# Fitting a minibinder to a COQ10 START domain protein

The surface this binder covers combines a helix rich in aromatic side chains, neighbouring hydrophobic loops, and a rim of lysines and arginines. It belongs to the coenzyme Q-binding protein COQ10 START domain-containing protein from Ascidiaceihabitans.

Target sequence: MPRTVTLTHDYPAPARPVWDIATDIDSYKEAMGKLIVFDGLPSGTISEGQTLDVRVSLFGIMPWQDYSMTVETCDHTAMTFQSDEKGAGIKSWRHHLSVIDTPTGSRLIDSVEIDAGALTFFFAWWAGIVYRARHKPRLRMLARGGWSDSPA

The starting binder has 71 residues and four helices: EDELEDLSDEEIGKLLVEEAGDLFAGAEKISDEQIDDYLSDLDDEDIEDKKRFKKIMPFVQKFLEEKKKKK

Folding the sequences together gives this model.
């Protein structure tokens, strides 16, 4: 049975800058750090209907695997997107991301439905690690753009 | 489900090799220092996930080696 994992992360920046770094492909790669390394990603901002056929490697040292990502919907005004991904042991990875303004900044919401067969439990656990690991890199990117909790 | 709570690290490692061994071929190349570096952006609440990931990988390595010897 597929599993759904939902995570939220707060940022000191308005929603728009957070959305911009979440949808810029180079910034996406920076947020992944060394956790998952990609080969074949273009530059630019994701758009609805885009398909990305790439290769991925855990830590950049495990065997490279084919990986396909399709941006099913992407609304840059509403700051929401939905992707469908597969490969590297995953049958289906349906990811919804949204960013909303809050009184103190913004909130990014990740929701993912995962089917990896017998390994669904493992990849659901892994998803939690992956999405939580993006928070600090994104905080650093926002700080470089002038959005920081620390005024000093 | 809480299969992570119901399965031992060894049982998870065995299942990973059985179901996705090709994905993890090369696990012996990853050092504890690299894992610490890659997971350094996780918070304190994630420390148990970091520890468990490190504990599972040696079993993945063990079962990959066993699978190779049976060839």

The structures and binding effects here may be plausible, but all are computed rather than measured. Each variant is compared with the parent sequence, the best design so far. Residues belong to the binder unless marked as the target's.

## Around the target's aromatic helix

What do E3I, L16W, D22S and A27W together do to binding?

Result: Predicted binding weakens. W16 adds a hydrogen bond to the backbone of target A118, W27 reaches target F59, and position 22 stays peripheral. However, I3 loses the salt bridge to target R3, the binder shifts, and L7 and I12 leave target F121. The bulky tryptophans may gain local contact at the expense of overall fit.

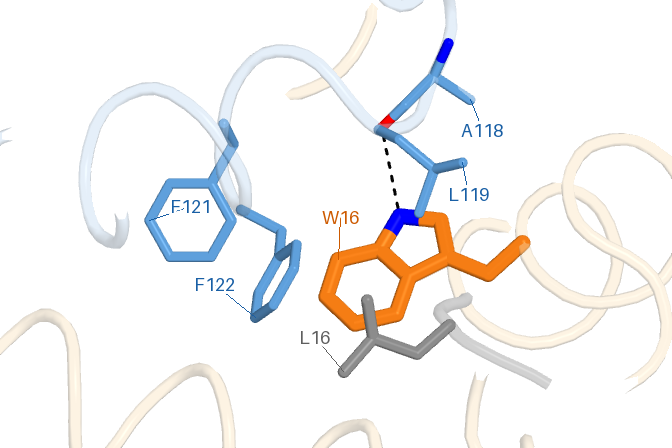
L16W beside target A118, L119, F121 and F122, with the old side chain gray, the new one orange and target residues blue. Each close-up shows one of several predicted models, with close polar atoms joined by dashes; the description keeps to bonds found in a majority of the models.

Suppose we introduce E1L, I12K and D49Q. What happens?

Result: Modelled binding drops sharply. D49, on helix 4, pairs with target R132 and rests against target W125 and I129. Neutral glutamine keeps only the hydrogen bond to that tryptophan. K12 gives up isoleucine's contact with target F121, while position 1 stays unengaged. Lost charge pairing and lost hydrophobic contact could both contribute.

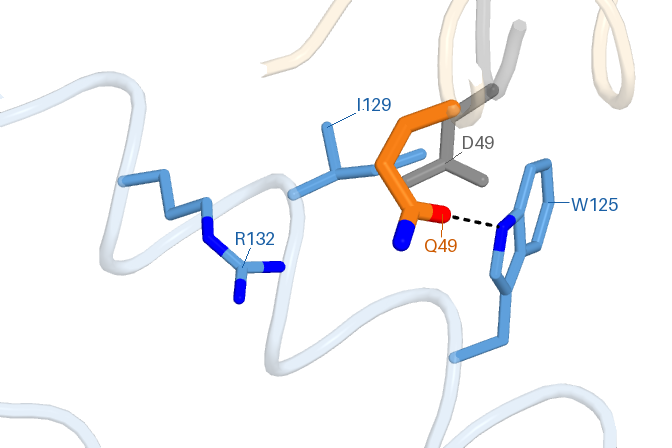
D49Q with target W125, I129 and R132.

Is the combination of A20L, L23I and I30V an upgrade?

Result: No, a predicted downgrade. L20 gains contact with target L119 and F123, and I23 keeps leucine's partners. But the shorter V30 only grazes the target loop where isoleucine covers F59, I61 and M62, which may outweigh the gain.

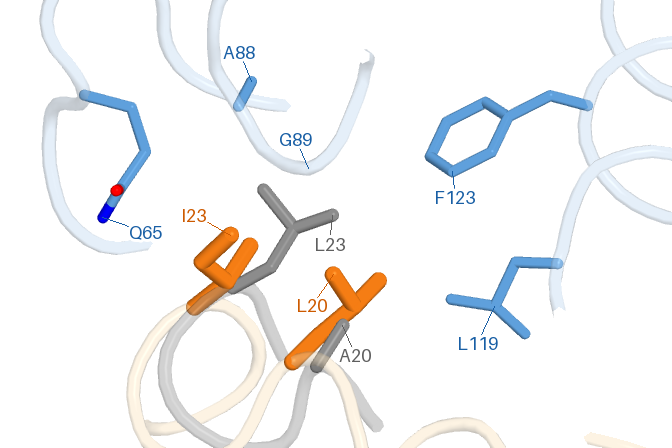
L23I and A20L with target Q65, A88, L119 and F123.

## The target's charged rim and nearby loops

Does a variant with E1S and D37Y improve on the parent sequence?

Result: Yes, a predicted improvement, and both swaps carry forward. On helix 3, Y37 replaces a salt bridge to target K34 with packing against it, while S1 merely brushes target R3. An aromatic ring can suit lysine's long hydrocarbon stem, though neither swap is tested alone.

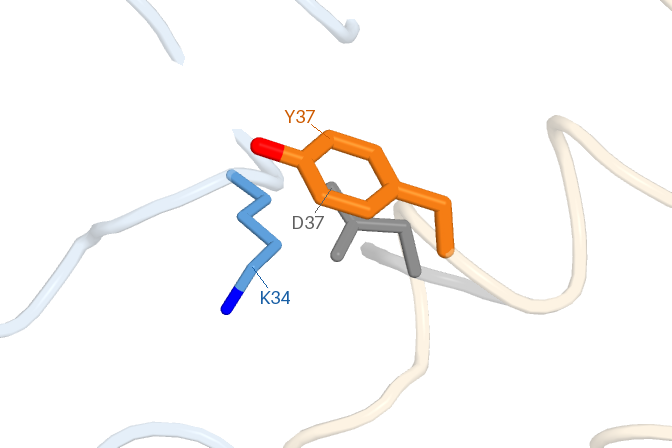
D37Y beside target K34.

What effect do L4I and L23V have?

Result: Computed binding is about unchanged, so the parent sequence stays. I4 adds target F122 to its aromatic partners, and V23 still meets target Q65 and A88. Losses elsewhere, including L15 against target L119, may offset the gain.

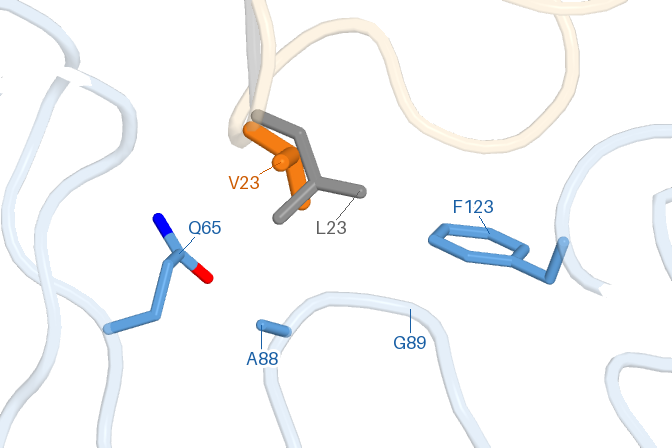
L23V with target Q65, A88, G89 and F123.

If D41T and F53Y go in, what happens to binding?

Result: It is predicted to fall steeply. In the parent sequence, D41 forms salt bridges with target K34 and R140, and F53 lies against target F59 and W125. The variant cannot be placed reliably, so its contacts are unknown. Removing the charge or adding a hydroxyl among hydrophobic rings could each be costly.

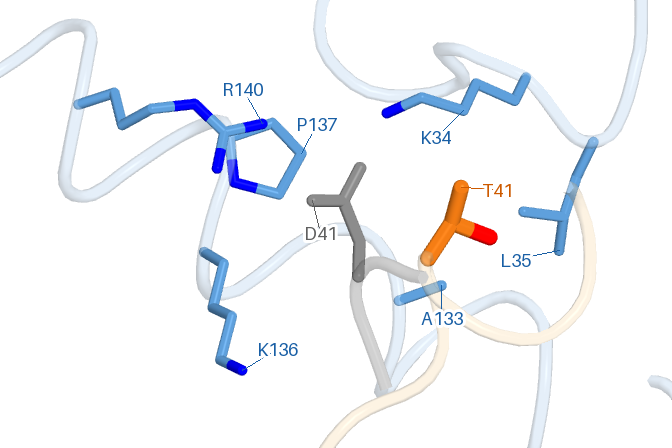
D41T laid onto the parent sequence's pose, near target K34, P137 and R140.

Do I30L, Q34S and K69A amount to an upgrade?

Result: Yes, a modelled upgrade, and all three are kept. L30 reaches target F59 while holding target I61 and M62, and neighbouring K29 gains contact with target I61. Positions 34 and 69 have no lasting contact before or after. Leucine's shape may fit this loop better, but the credit belongs to the set.

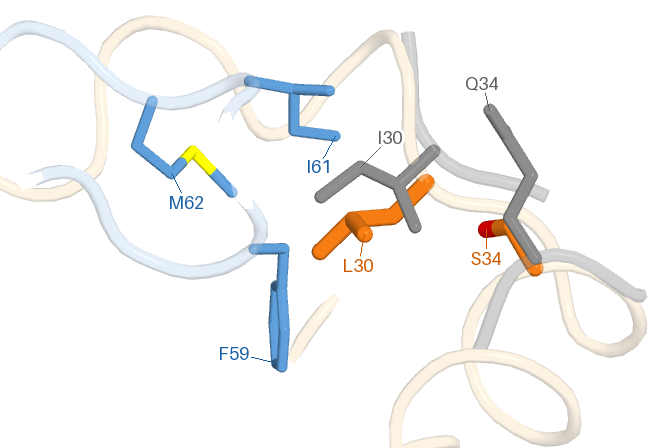
I30L and Q34S, shown with target F59, I61 and M62.

## Along the target's F121, F122 and W125

Would S1D with L7Y beat the parent sequence?

Result: No, the two are predicted to be roughly equal, and neither swap is kept here. Tyrosine meets target F121 as leucine does, and D1 finds no stable partner. I12 gains target F122 while I56 loses target W125, perhaps an even trade.

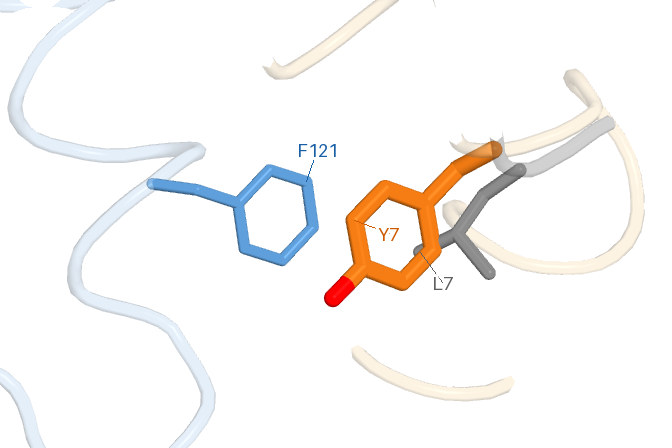
L7Y beside target F121.

How do I12F, F24L and D49Q affect binding?

Result: Predicted binding becomes much weaker. Q49 again loses the salt bridge to target R132. F12 moves from target F121 to target F122 and W125, L24 lets go of target F122, and L15 and L16 leave target L119. Both D49Q variants fare very badly, which casts suspicion on that swap without isolating it.

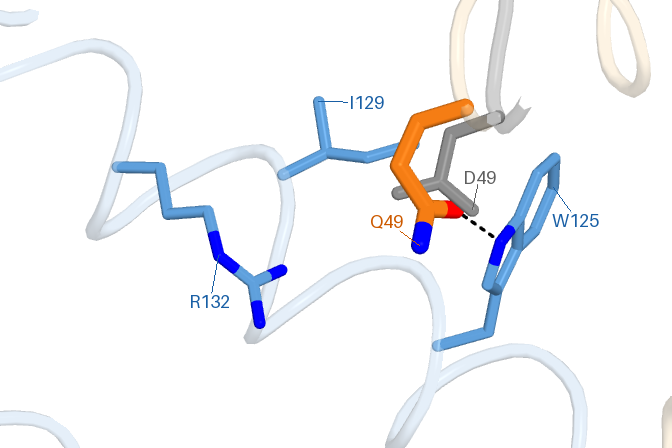
D49Q among target W125, I129 and R132.

Say we make E19Q, D22F, L30Y and D49S. Where does binding go?

Result: Computed binding decreases. Q19 keeps its partners and F22 settles against target Q65 and A88, but Y30 retains only target M62. S49 offers target R132 a hydrogen bond in place of a salt bridge and loses target W125. Small, neutral serine seems an incomplete substitute for aspartate, though Y30 may share the blame.

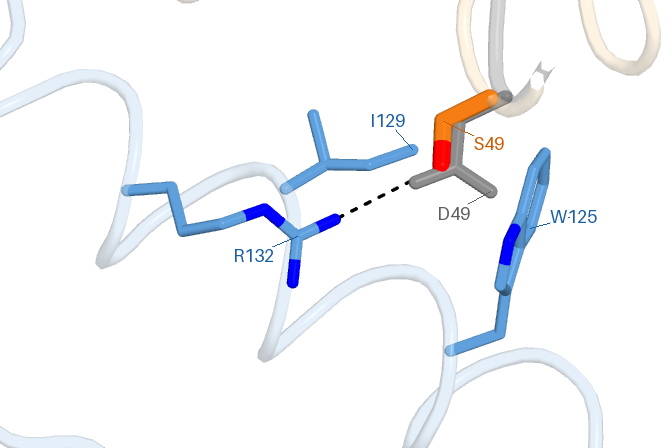
D49S with target W125, I129 and R132.

Is F24W plus Y37F an upgrade?

Result: No, more of a predicted sidegrade, and the parent sequence stands. The larger W24 keeps target F122 and adds target L58 and M62, while F37, lacking the hydroxyl, only skims target K34. The effects may cancel, or both may be small.

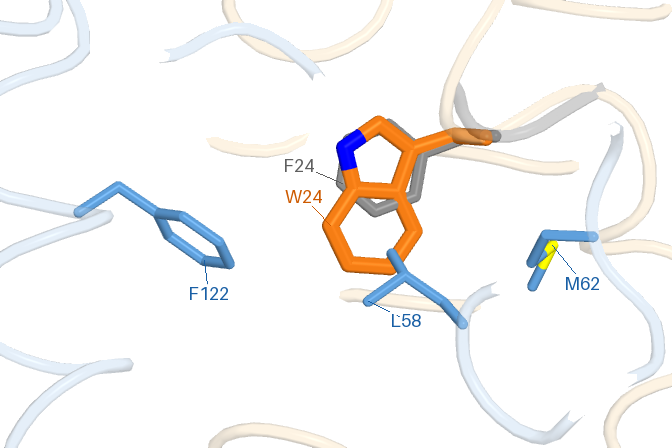
F24W with target L58, M62 and F122.

Is a variant carrying L4I, L7Y, L23V and E45S an improvement?

Result: Yes, predicted binding improves, and all four carry forward. I4 spans target F121, F122 and W125, and Y7 stays on target F121. Nearby, D2 gains that ring and a backbone hydrogen bond to target R3. V23 drops target F123, and position 45 remains off the interface.

The first three swaps all appear earlier in neutral variants. Together they may seat the binder's N-terminal loop better, although the contacts cannot establish this.

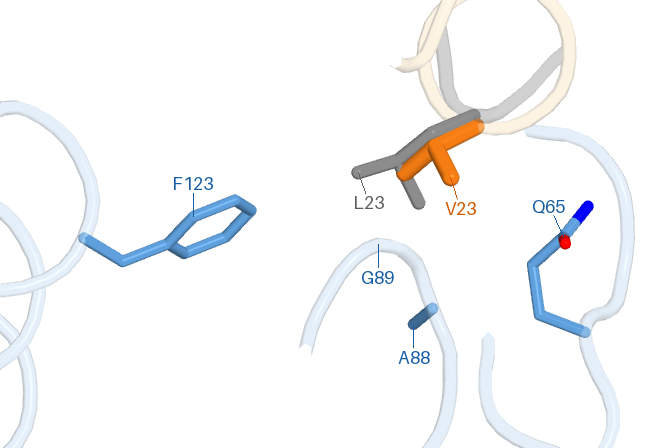
L23V near target Q65, A88, G89 and F123.

## The hydrophobic centre and its edges

What consequence do L16D and A25I have?

Result: Binding is expected to be far weaker, and no dependable bound arrangement emerges. In the parent sequence, L16 nestles against target L119 and F122, and A25 touches target P63. Aspartate would put a charge in a greasy patch, while isoleucine may crowd the proline.

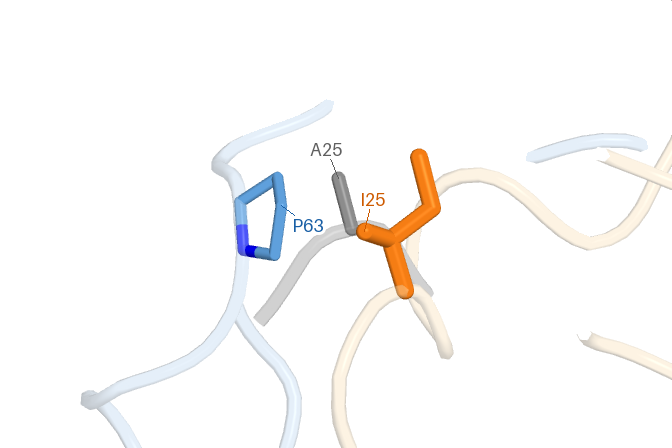
A25I beside target P63.

Suppose F53Y and I56V are introduced. What follows?

Result: Modelled binding decreases greatly. Y53 keeps phenylalanine's neighbours, target F59, W125 and W126, but the shorter V56 no longer holds target W125. The cost may combine thinner packing along helix 4 with a hydroxyl poorly suited to nonpolar surroundings.

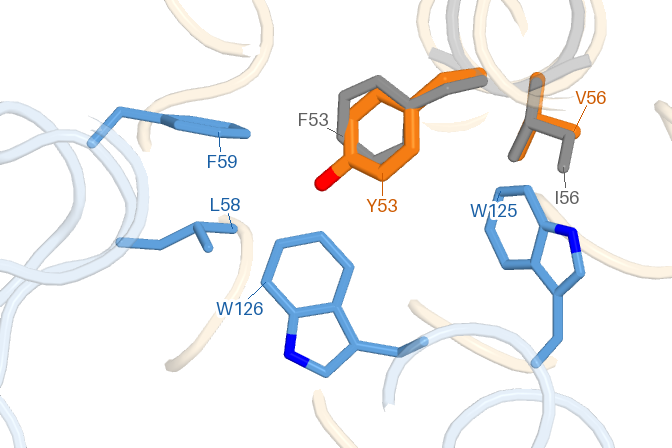
F53Y and I56V with target L58, F59, W125 and W126.

Does S45E with K71Q count as an upgrade?

Result: No, a computed sidegrade, and neither is kept. Both loop positions lack steady contact with the target before and after. Since restoring E45 changes little, E45S probably did not drive the earlier gain.

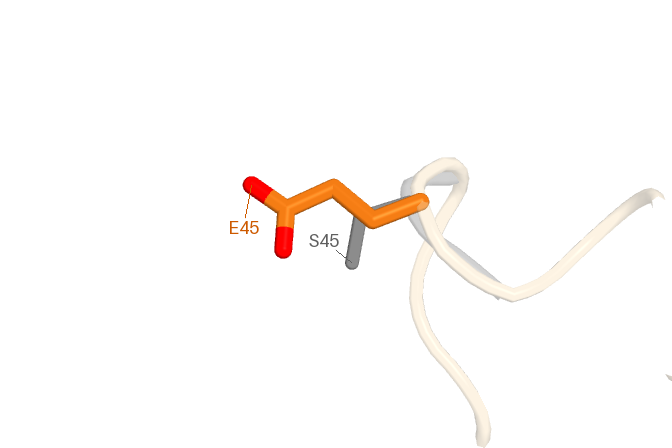
S45E, with no target residue close enough to draw.

Do Y7F and F53Y improve on the parent sequence?

Result: No, a predicted step backward. Both rings keep their partners, though D2 loses target F121 and L30 loses target I61. The contacts at the swapped positions do not explain the decline. Still, every variant containing F53Y does worse, suggesting that its hydroxyl is unwelcome.

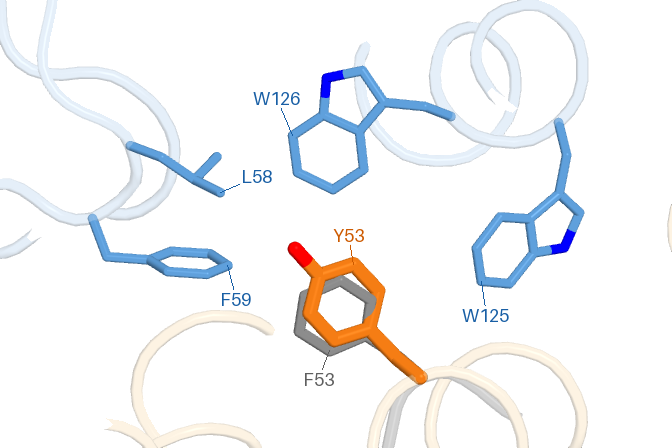
F53Y with target L58, F59, W125 and W126.

What do D2N, A25L, Y38D and R52Q do to binding?

Result: Predicted binding is much weaker. D38 gives up tyrosine's hold on target F59 and I61, L25 loses target P63, and F24 comes away from target L58 and F122. N2 keeps its backbone hydrogen bond but leaves target F121, while Q52 stays on target W125. Losing the ring at 38 and enlarging position 25 plausibly loosen the fit around the target's loop.

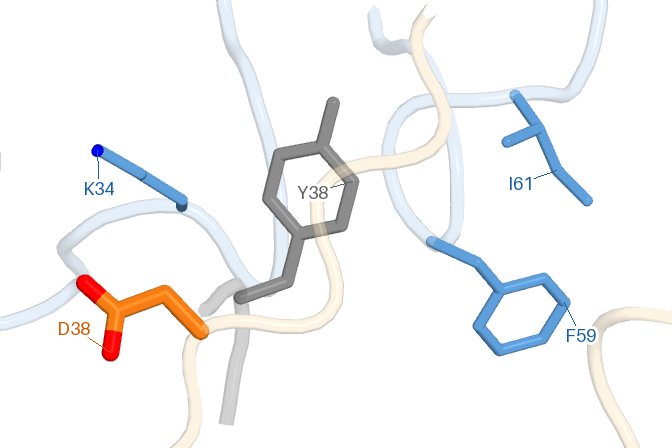
Y38D with target K34, F59 and I61.

## The interface as a whole

The best design carries E1S, L4I, L7Y, L23V, I30L, Q34S, D37Y, E45S and K69A, and is predicted to bind far better than the start.

Final sequence: SDEIEDYSDEEIGKLLVEEAGDVFAGAEKLSDESIDYYLSDLDDSDIEDKKRFKKIMPFVQKFLEEKKAKK

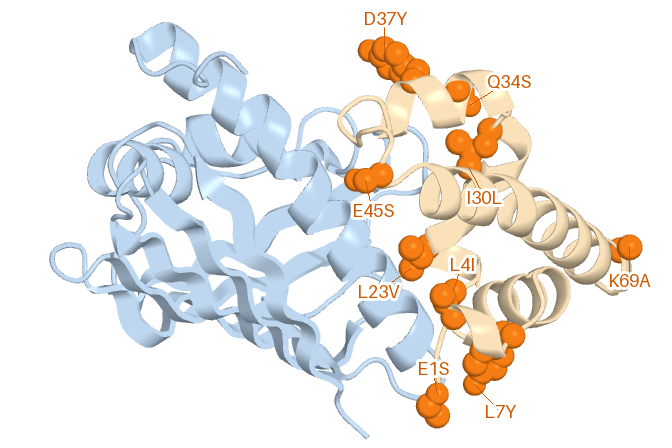
The final complex, with the target pale blue, the binder pale orange and side chains that differ from the start as orange spheres.

The predictions favor hydrophobic cover along the target's aromatic helix: I4, Y7, I12, L16 and F24 around target F121 and F122, with F53 and I56 against target W125. Over the target loop from F59 to P63, they favor leucine at 30, an aromatic ring at 38 and a small residue at 25.

At the rim, they favor acidic D49 facing target R132 and D41 facing target R140, while target K34 accepts a tyrosine at 37. Positions 45 and 71 appear tolerant.

Because the swaps come in groups, these preferences remain inferences. With that caution, the predictions argue against charges at 12, 16 or 38, neutralising 41 or 49, shortening 30 or 56, enlarging 25, and placing tyrosine at 30 or 53.